Substitution by substitution: a minibinder for excinuclease ABC subunit C

The target is bacterial excinuclease ABC subunit C, possibly a single domain of it.

Target sequence: MFYTYVLRSKKDGWLYIGWSIDLRHRLEQHNNGLVKATKYRLPMELIYYEACMSEENAIAREKQLKTGFGRAYLKRRLG

Starting binder sequence: GPDRRYVQDVKNMSLSQIMRQLDFLDNLARLNEAREEAEKAAGAGDSAKLEQINAILKSLGEELMKTAKELQAEKEAQ

In silico complex, binder last:
């Protein structure tokens, strides 16, 4: 499986959007402070993911979710 | 289809439920890969390899069914 995922900072509510081939391991990296983009906003909570069989589609979906339209979709879905 | 997307809002799921869901999806990917290998072995007439893959398919199928029932039961209890 290839994952496109969204974390929310419990500290300040900021959203992080990423992709991974191993979401379990990637979540551990984030919450162990090993990811520069999120280490000052810990703890990070997984609030959304998509899984598919295509690496290209997961990468493309990450880019799409980072757009204004993608963030609007996330706001509508997640509240 | 090969582009099937699984979408999950996990905001209110426990860590244990999330990890079980991820294990389910990873095993589903392994099942799909094993199915493709079984089709190749059958097409090639390699009955010994097909027999080995069918045992793997049975084991993965049983694990997927068990995990799916556990996840559904947890959702209904919430």
């Amino acid at each position: 499986m290839f994952y496109t995922y969204v974390l929310r900072s419990k500290k300040d509510g900021w959203l992080y959007i990423g992709w991974s081939i191993d979401l379990r391991h990637r979540l551990e990296q984030h919450n162990n402070g090993l990811v520069k983009a999120t280490k000052y906003r810990l703890p990070m909570e997984l609030i959304y993911y998509e899984a598919c069989m295509s690496e290209e589609n997961a990468i493309a979906r990450e880019k799409q979710l980072k757009t204004g339209f993608g963030r609007a979709y996330l706001k509508r879905r997640l509240g | 289809g090969p582009d099937r997307r699984y979408v999950q809002d996990v905001k209110n799921m426990s860590l244990s439920q999330i990890m079980r869901q991820l294990d389910f999806l990873d095993n589903l990917a392994r099942l799909n890969e094993a199915r493709e290998e079984a089709e190749k072995a059958a097409g090639a007439g390699d009955s010994a390899k097909l027999e080995q893959i069918n045992a793997i398919l049975k084991s993965l199928g049983e694990e997927l069914m068990k995990t799916a029932k556990e996840l559904q039961a947890e959702k209904e209890a919430q």

All structures and outcomes here are computed predictions, judged at the binding interface, not measurements.

Problem: The starting binder is the first incumbent, the design to beat. On its strand, Q8 makes a backbone hydrogen bond with target Y49 and lies against it, and D9 rests on target L78. R35, in its first helix, has no steady partner. Would you expect Q8F, D9P and R35P to destabilise the complex?

Solution: Yes, the complex is predicted to be less stable, and the incumbent stays. The variant cannot be placed reliably on the target. Proline lacks a backbone NH and often disrupts strands and helices, so both prolines are suspects, but this trial cannot separate the substitutions.

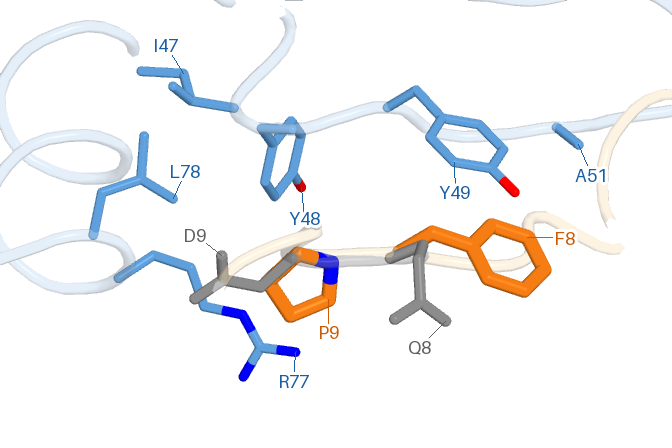
Q8F and D9P near target Y49 and L78, with old side chains gray, new ones orange and target residues blue. In every panel, a dashed line is a polar contact in that particular model; the text counts only contacts that most of the models share.

Problem: In the binder's first helix, L22 nestles among target Y3, L23, R24 and Y49, and Q21 grazes Y49, the strand partner of binder Q8. Suppose Q8Y, Q21G and L22N are introduced. What happens to binding?

Solution: Predicted binding falls sharply, and no dependable bound arrangement emerges. A polar asparagine may suit that largely hydrophobic patch poorly, and glycine may loosen the helix.

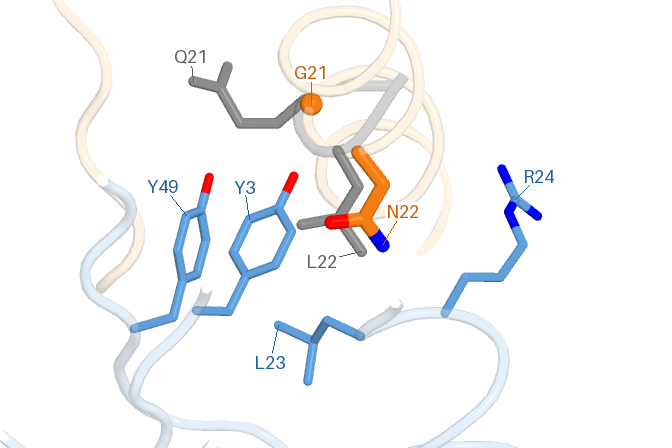
L22N and Q21G, laid onto the earlier design's pose, with target Y3, L23, R24 and Y49.

Problem: Binder loop residues R4 and K11 only brush the target. In the first helix, M19 leans on target R24 and D26 hydrogen-bonds to target Y3. Weaker or stronger: the binder with R4M, K11W, M19E and D26R?

Solution: Weaker, by prediction. The variant's placement is too uncertain to read contacts from. All four substitutions alter charge, and none can be singled out.

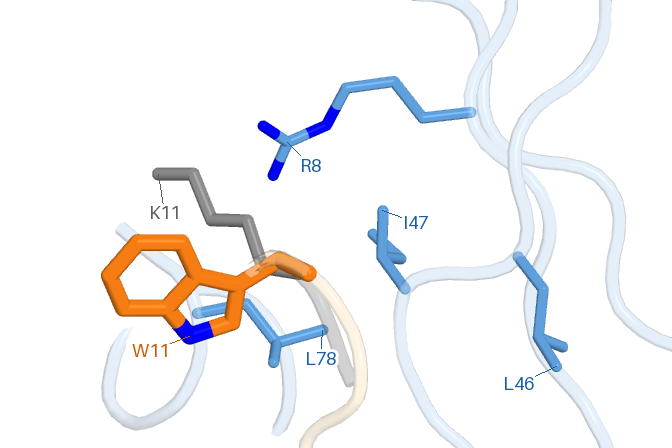
K11W with target R8, L46, I47 and L78.

Problem: Binder D9 sits on the strand, against target L78. What would you expect if D9K alone were applied?

Solution: Expect roughly unchanged binding, so D9 stays. The lysine touches target R77 and L78 and hydrogen-bonds to the R77 backbone, to no clear benefit. The sign of the charge seems to matter little here.

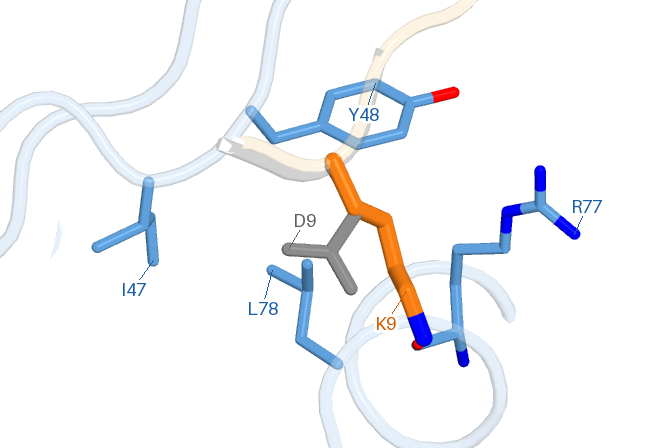
D9K beside target R77 and L78.

Problem: On the binder's strand, Y6 lies against target M1 and A51 and pairs with the A51 backbone. Binder D9 and D26 meet target L78 and Y3, respectively. Would Y6S, D9E and D26F destabilise the complex?

Solution: Yes, the modelled complex is less stable, with no trustworthy placement. Serine removes an aromatic surface and phenylalanine cannot make aspartate's side-chain hydrogen bond, so either could contribute.

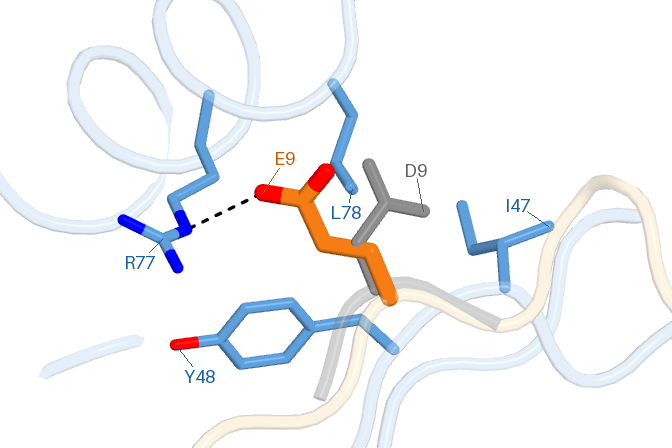
D9E with target I47, Y48, R77 and L78.

Problem: Binder Y6 and Q8 pair with target A51 and Y49, while I18, in the first helix, just reaches target L46. What happens to binding with Y6A, Q8R and I18F?

Solution: Computed binding decreases greatly, and the binder finds no convincing position. Alanine can still make backbone hydrogen bonds, but it favors strands less than tyrosine and covers less surface. That may be part of the cost.

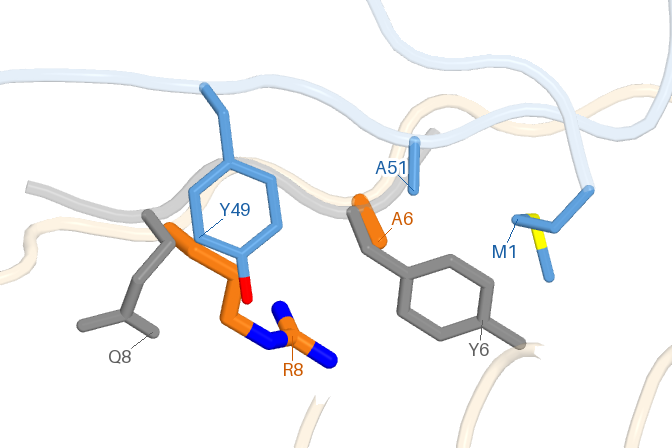
Y6A and Q8R with target M1, Y49 and A51.

Problem: L15 and N27 in the binder's first helix, and I53 in its second, make no lasting contact with the target. Weaker or stronger: the binder with L15D, N27K and I53A?

Solution: Neither, in the prediction, and the incumbent stays. The new residues also remain clear of the target, which probably explains the tolerance.

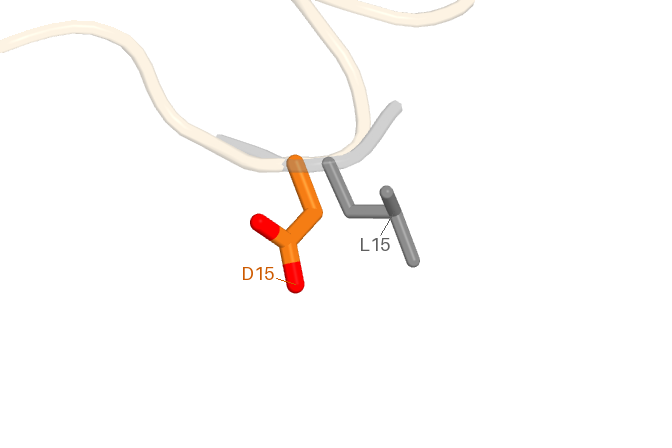
L15D, with no target residue close enough to be drawn.

Problem: Binder loop residue D3 hydrogen-bonds to target N57, and Y6 covers target M1 and A51. In the first helix, M19 meets target R24, and A29 meets target M1 and M53. What would you expect from D3N, Y6W, M19E and A29I?

Solution: Expect weaker binding. The bound geometry is uncertain, so contacts offer no explanation. Enlarging two residues that both touch target M1 might crowd that spot.

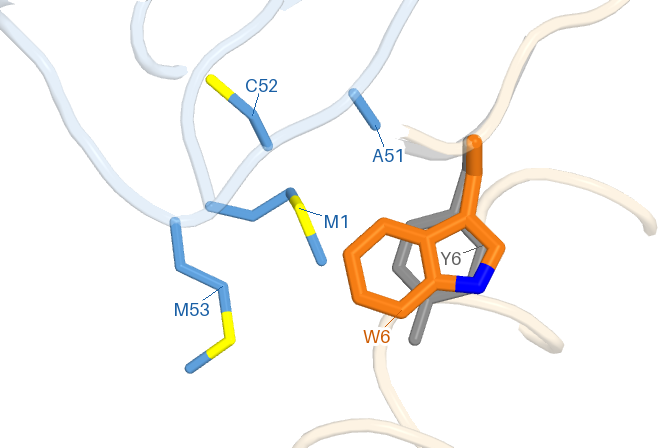
Y6W with target M1, A51, C52 and M53.

Problem: Binder loop residue R5 forms a salt bridge with target E50 but lies near the like-charged target R61. Along the first helix, M19 rests on target R24 and N32 skims target M53. Would R5Q, M19V and N32L destabilise the complex?

Solution: No, predicted stability stays about the same, and none is kept. Q5 hydrogen-bonds to target E50, V19 hardly reaches target R24, and L32 settles onto target M53. Gains and losses may cancel, or each may be small.

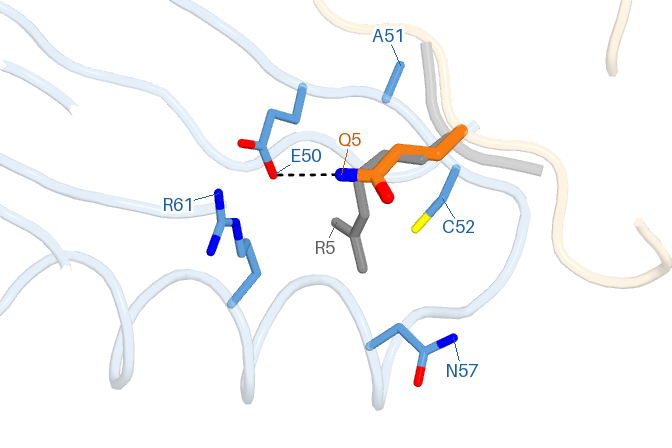
R5Q with target E50, N57 and R61.

Problem: Binder L25, in the first helix, lies against target M1 and Y49. Suppose L25F is introduced. What happens to binding?

Solution: Predicted binding increases greatly, and this variant becomes the incumbent. F25 keeps both partners and adds target Y3 and A51, although binder Y6 loses its contact with M1. The broad ring probably fills this hydrophobic, aromatic patch better than leucine does.

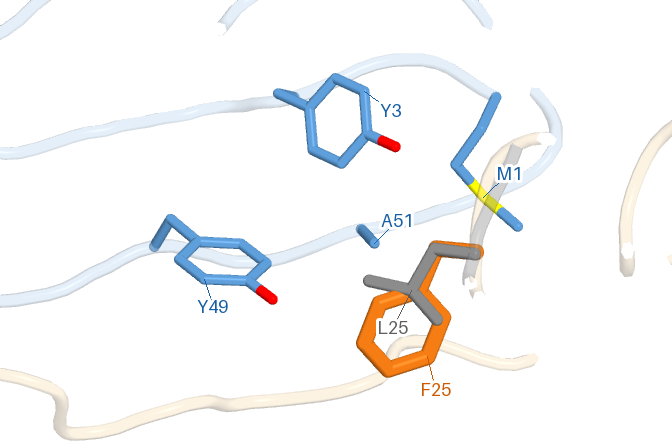
L25F with target M1, Y3, Y49 and A51.

Problem: Two turns along the same helix, binder N32 makes only glancing contact with target M53. Weaker or stronger: the binder with N32F?

Solution: Stronger, as modelled, and N32F joins the incumbent. F32 lies against target M53, and binder L28 now meets target M1. Aromatic rings pair well with methionine, which likely helps. Leucine also reached M53 without an overall gain, but other substitutions came with it.

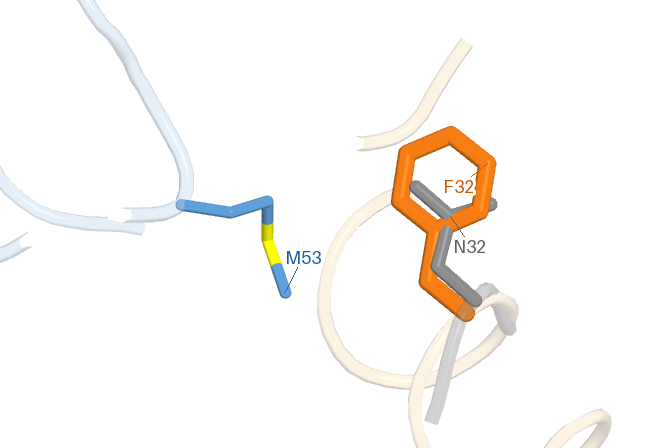
N32F beside target M53.

Problem: In the incumbent's first helix, L22 contacts target Y3, L23 and Y49. What would you expect if L22I were applied?

Solution: Expect about the same binding, so the incumbent stands. I22 retains target L23 and Y49, and its backbone hydrogen-bonds to target Y3. The two equally sized hydrophobic side chains seem to serve about equally well.

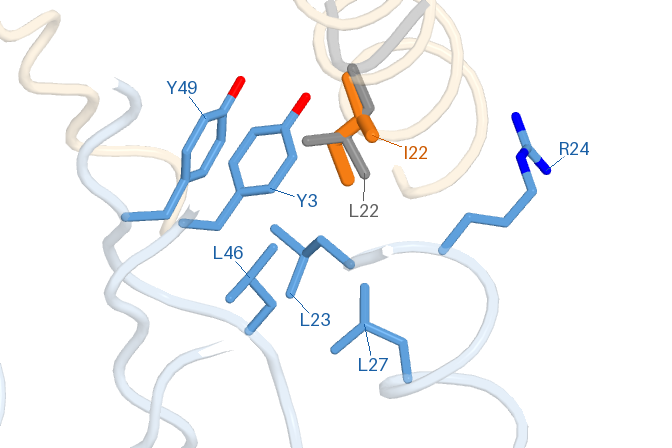
L22I with target Y3, L23 and Y49.

Problem: Binder R4, in the loop before the strand, lightly brushes target A51 and C52. Would you expect R4E to destabilise the complex?

Solution: No, computed stability is about the same, and R4 stays. Glutamate makes the same faint contacts, suggesting that this position is too peripheral for its charge to count.

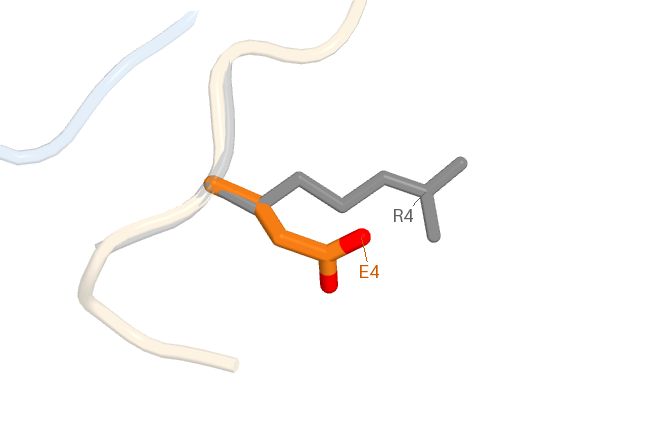
R4E, with no target residue near enough to be drawn.

Problem: Binder L28, in the first helix, rests on target M1. What happens to binding with L28Y?

Solution: Predicted binding decreases, and L28 stays. The tyrosine scarcely meets M1. Its longer, rigid side chain probably cannot sit where leucine does, so a nearby methionine does not guarantee that a ring will help.

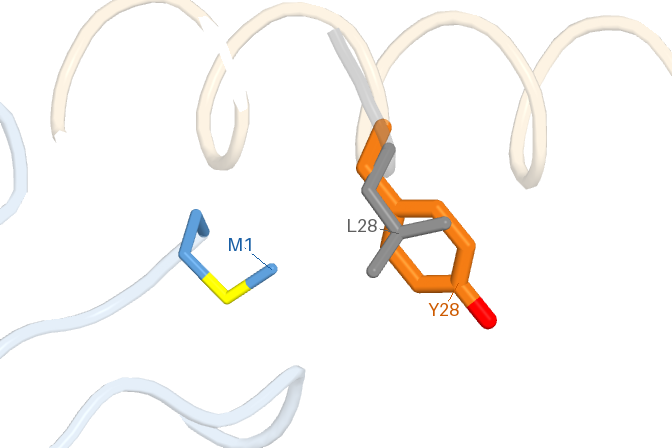
L28Y beside target M1.

Problem: Binder Q8 pairs with target Y49, L22 contacts target Y3, L23 and Y49, and A29 touches target M1 and M53. Weaker or stronger: the binder with Q8F, L22I and A29G?

Solution: Stronger, by prediction, and all three enter the incumbent. F8 keeps the backbone pairing and the contact with target Y49, I22 leans on target L23, and G29 only grazes its old partners. Binder R5 and K11 gain contacts with target R61 and L78, respectively, and the D26 backbone hydrogen-bonds to target Y3. Meanwhile, binder M19 loses a backbone hydrogen bond to target R24, and F25 loses target Y49.

A ring against Y49 is a plausible benefit, since L22I alone changed little, but Q8F is not isolated. Its presence here does point suspicion in the first trial toward the prolines.

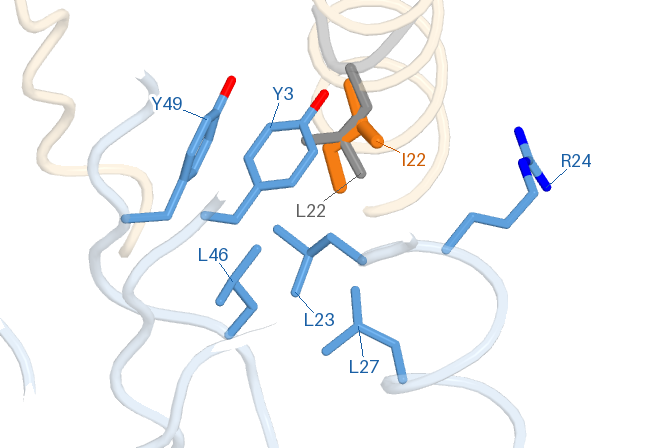
L22I among target Y3, L23, R24, L27, L46 and Y49.

Problem: Binder loop residue P2 skims target M53, and R5 touches target R61 while forming its salt bridge with target E50. Binder M19 rests on target R24, and F25 on target M1 and Y3. What would you expect from P2A, R5E, M19E and F25L?

Solution: Expect much weaker binding. A2 has no steady contact, and E5 puts a negative charge beside target E50. E19 still meets target R24, while L25 touches target Y3 and Y49 but not M1. Binder K11 loses its backbone pairing with target I47, and D9 loses target L78. Charge repulsion and removal of the ring at 25 are likely contributors, though their shares are unknown.

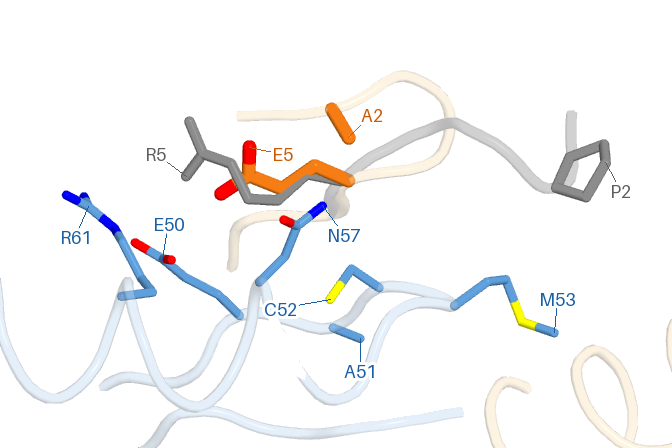
R5E and P2A with target E50, M53 and R61.

Problem: Binder D9, at the end of the strand, lies against target L78. Would D9P alone destabilise the complex?

Solution: Yes, the predicted destabilisation is large. P9 touches target R77 instead, and binder K11 loses its backbone hydrogen bond to target I47 and its contacts with I47 and L78. A new backbone hydrogen bond from binder I22 to target Y3 does not compensate. Since lysine was tolerated at 9, the likely trouble is proline's constrained backbone, which may pull the following loop out of line.

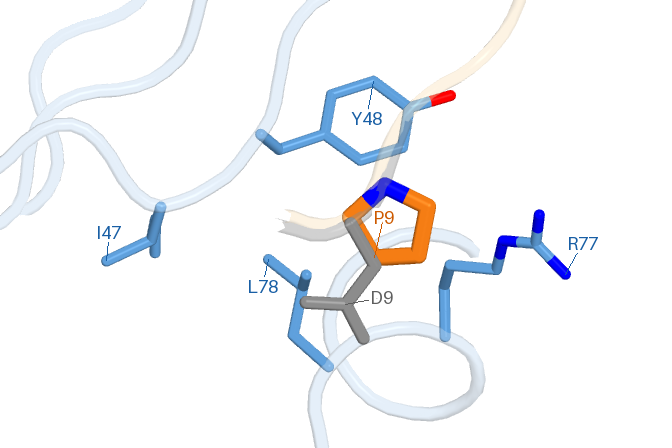
D9P with target I47, Y48, R77 and L78.

Problem: Binder F32 reaches from the first helix onto target M53. Suppose F32Y is introduced. What happens to binding?

Solution: Modelled binding stays put, and F32 remains. Tyrosine lies against M53 too, suggesting that the ring does the work and the hydroxyl adds little.

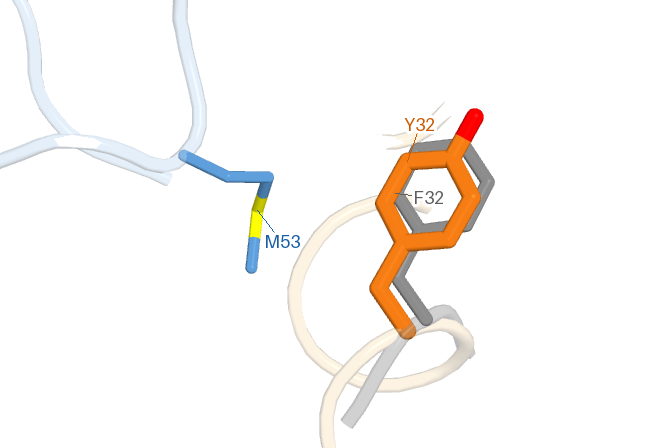
F32Y beside target M53.

Problem: Binder F25 contacts target M1 and Y3. G1 at the binder's tip, Q17 in its first helix and E62 in its second have no steady target partners. Weaker or stronger: the binder with G1S, Q17F, F25Y and E62K?

Solution: Stronger, as computed, and all four are kept. Y25 rests on target M1, which binder Y6 and F32 now also reach, and binder I22 gains target Y49. Y25 is the only new residue in steady contact with the target and may shift the local packing, but indirect effects of the other three cannot be excluded.

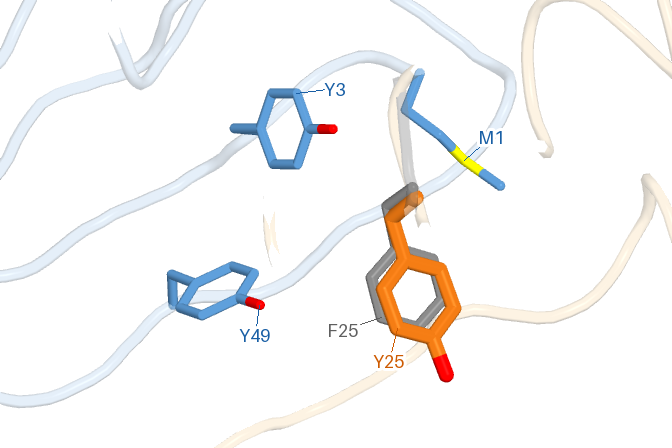
F25Y with target M1, Y3 and Y49.

This incumbent is the best design overall and is predicted to bind far better than the start. It carries G1S, Q8F, Q17F, L22I, L25Y (by way of phenylalanine), A29G, N32F and E62K.

Final binder sequence: SPDRRYVFDVKNMSLSFIMRQIDFYDNLGRLFEAREEAEKAAGAGDSAKLEQINAILKSLGKELMKTAKELQAEKEAQ

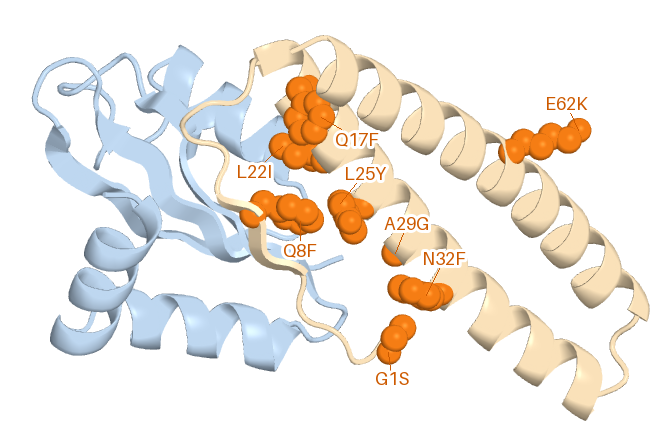
The whole final complex, with the target pale blue, the binder pale orange and side chains that differ from the start as orange spheres.

Against this target, the predictions favor a strand and adjoining loop that pair with the target's backbone: binder 6 with A51, 8 with Y49, and 10 and 11 with I47. The best design has aromatic rings at 6 and 8 and valines at 7 and 10. Position 9 accepts aspartate or lysine, but proline is strongly disfavored.

They also favor a hydrophobic helix face over target M1, L23, Y49 and M53. The clearest gains come from aromatic rings at binder 25 and 32. Position 22 takes leucine or isoleucine, while 28 prefers leucine to tyrosine. Around this core, the best design keeps salt bridges from binder R5 to target E50 and from D23 to target R24, and hydrogen bonds from binder Q21 to target Y49 and from D26 to target Y3.

Replacements of binder Y6 or D26, along with R5E, M19E and L22N, appear only in variants predicted to bind worse. None was tried alone, so the case for avoiding them is less firm than the case against proline at 9 or tyrosine at 28.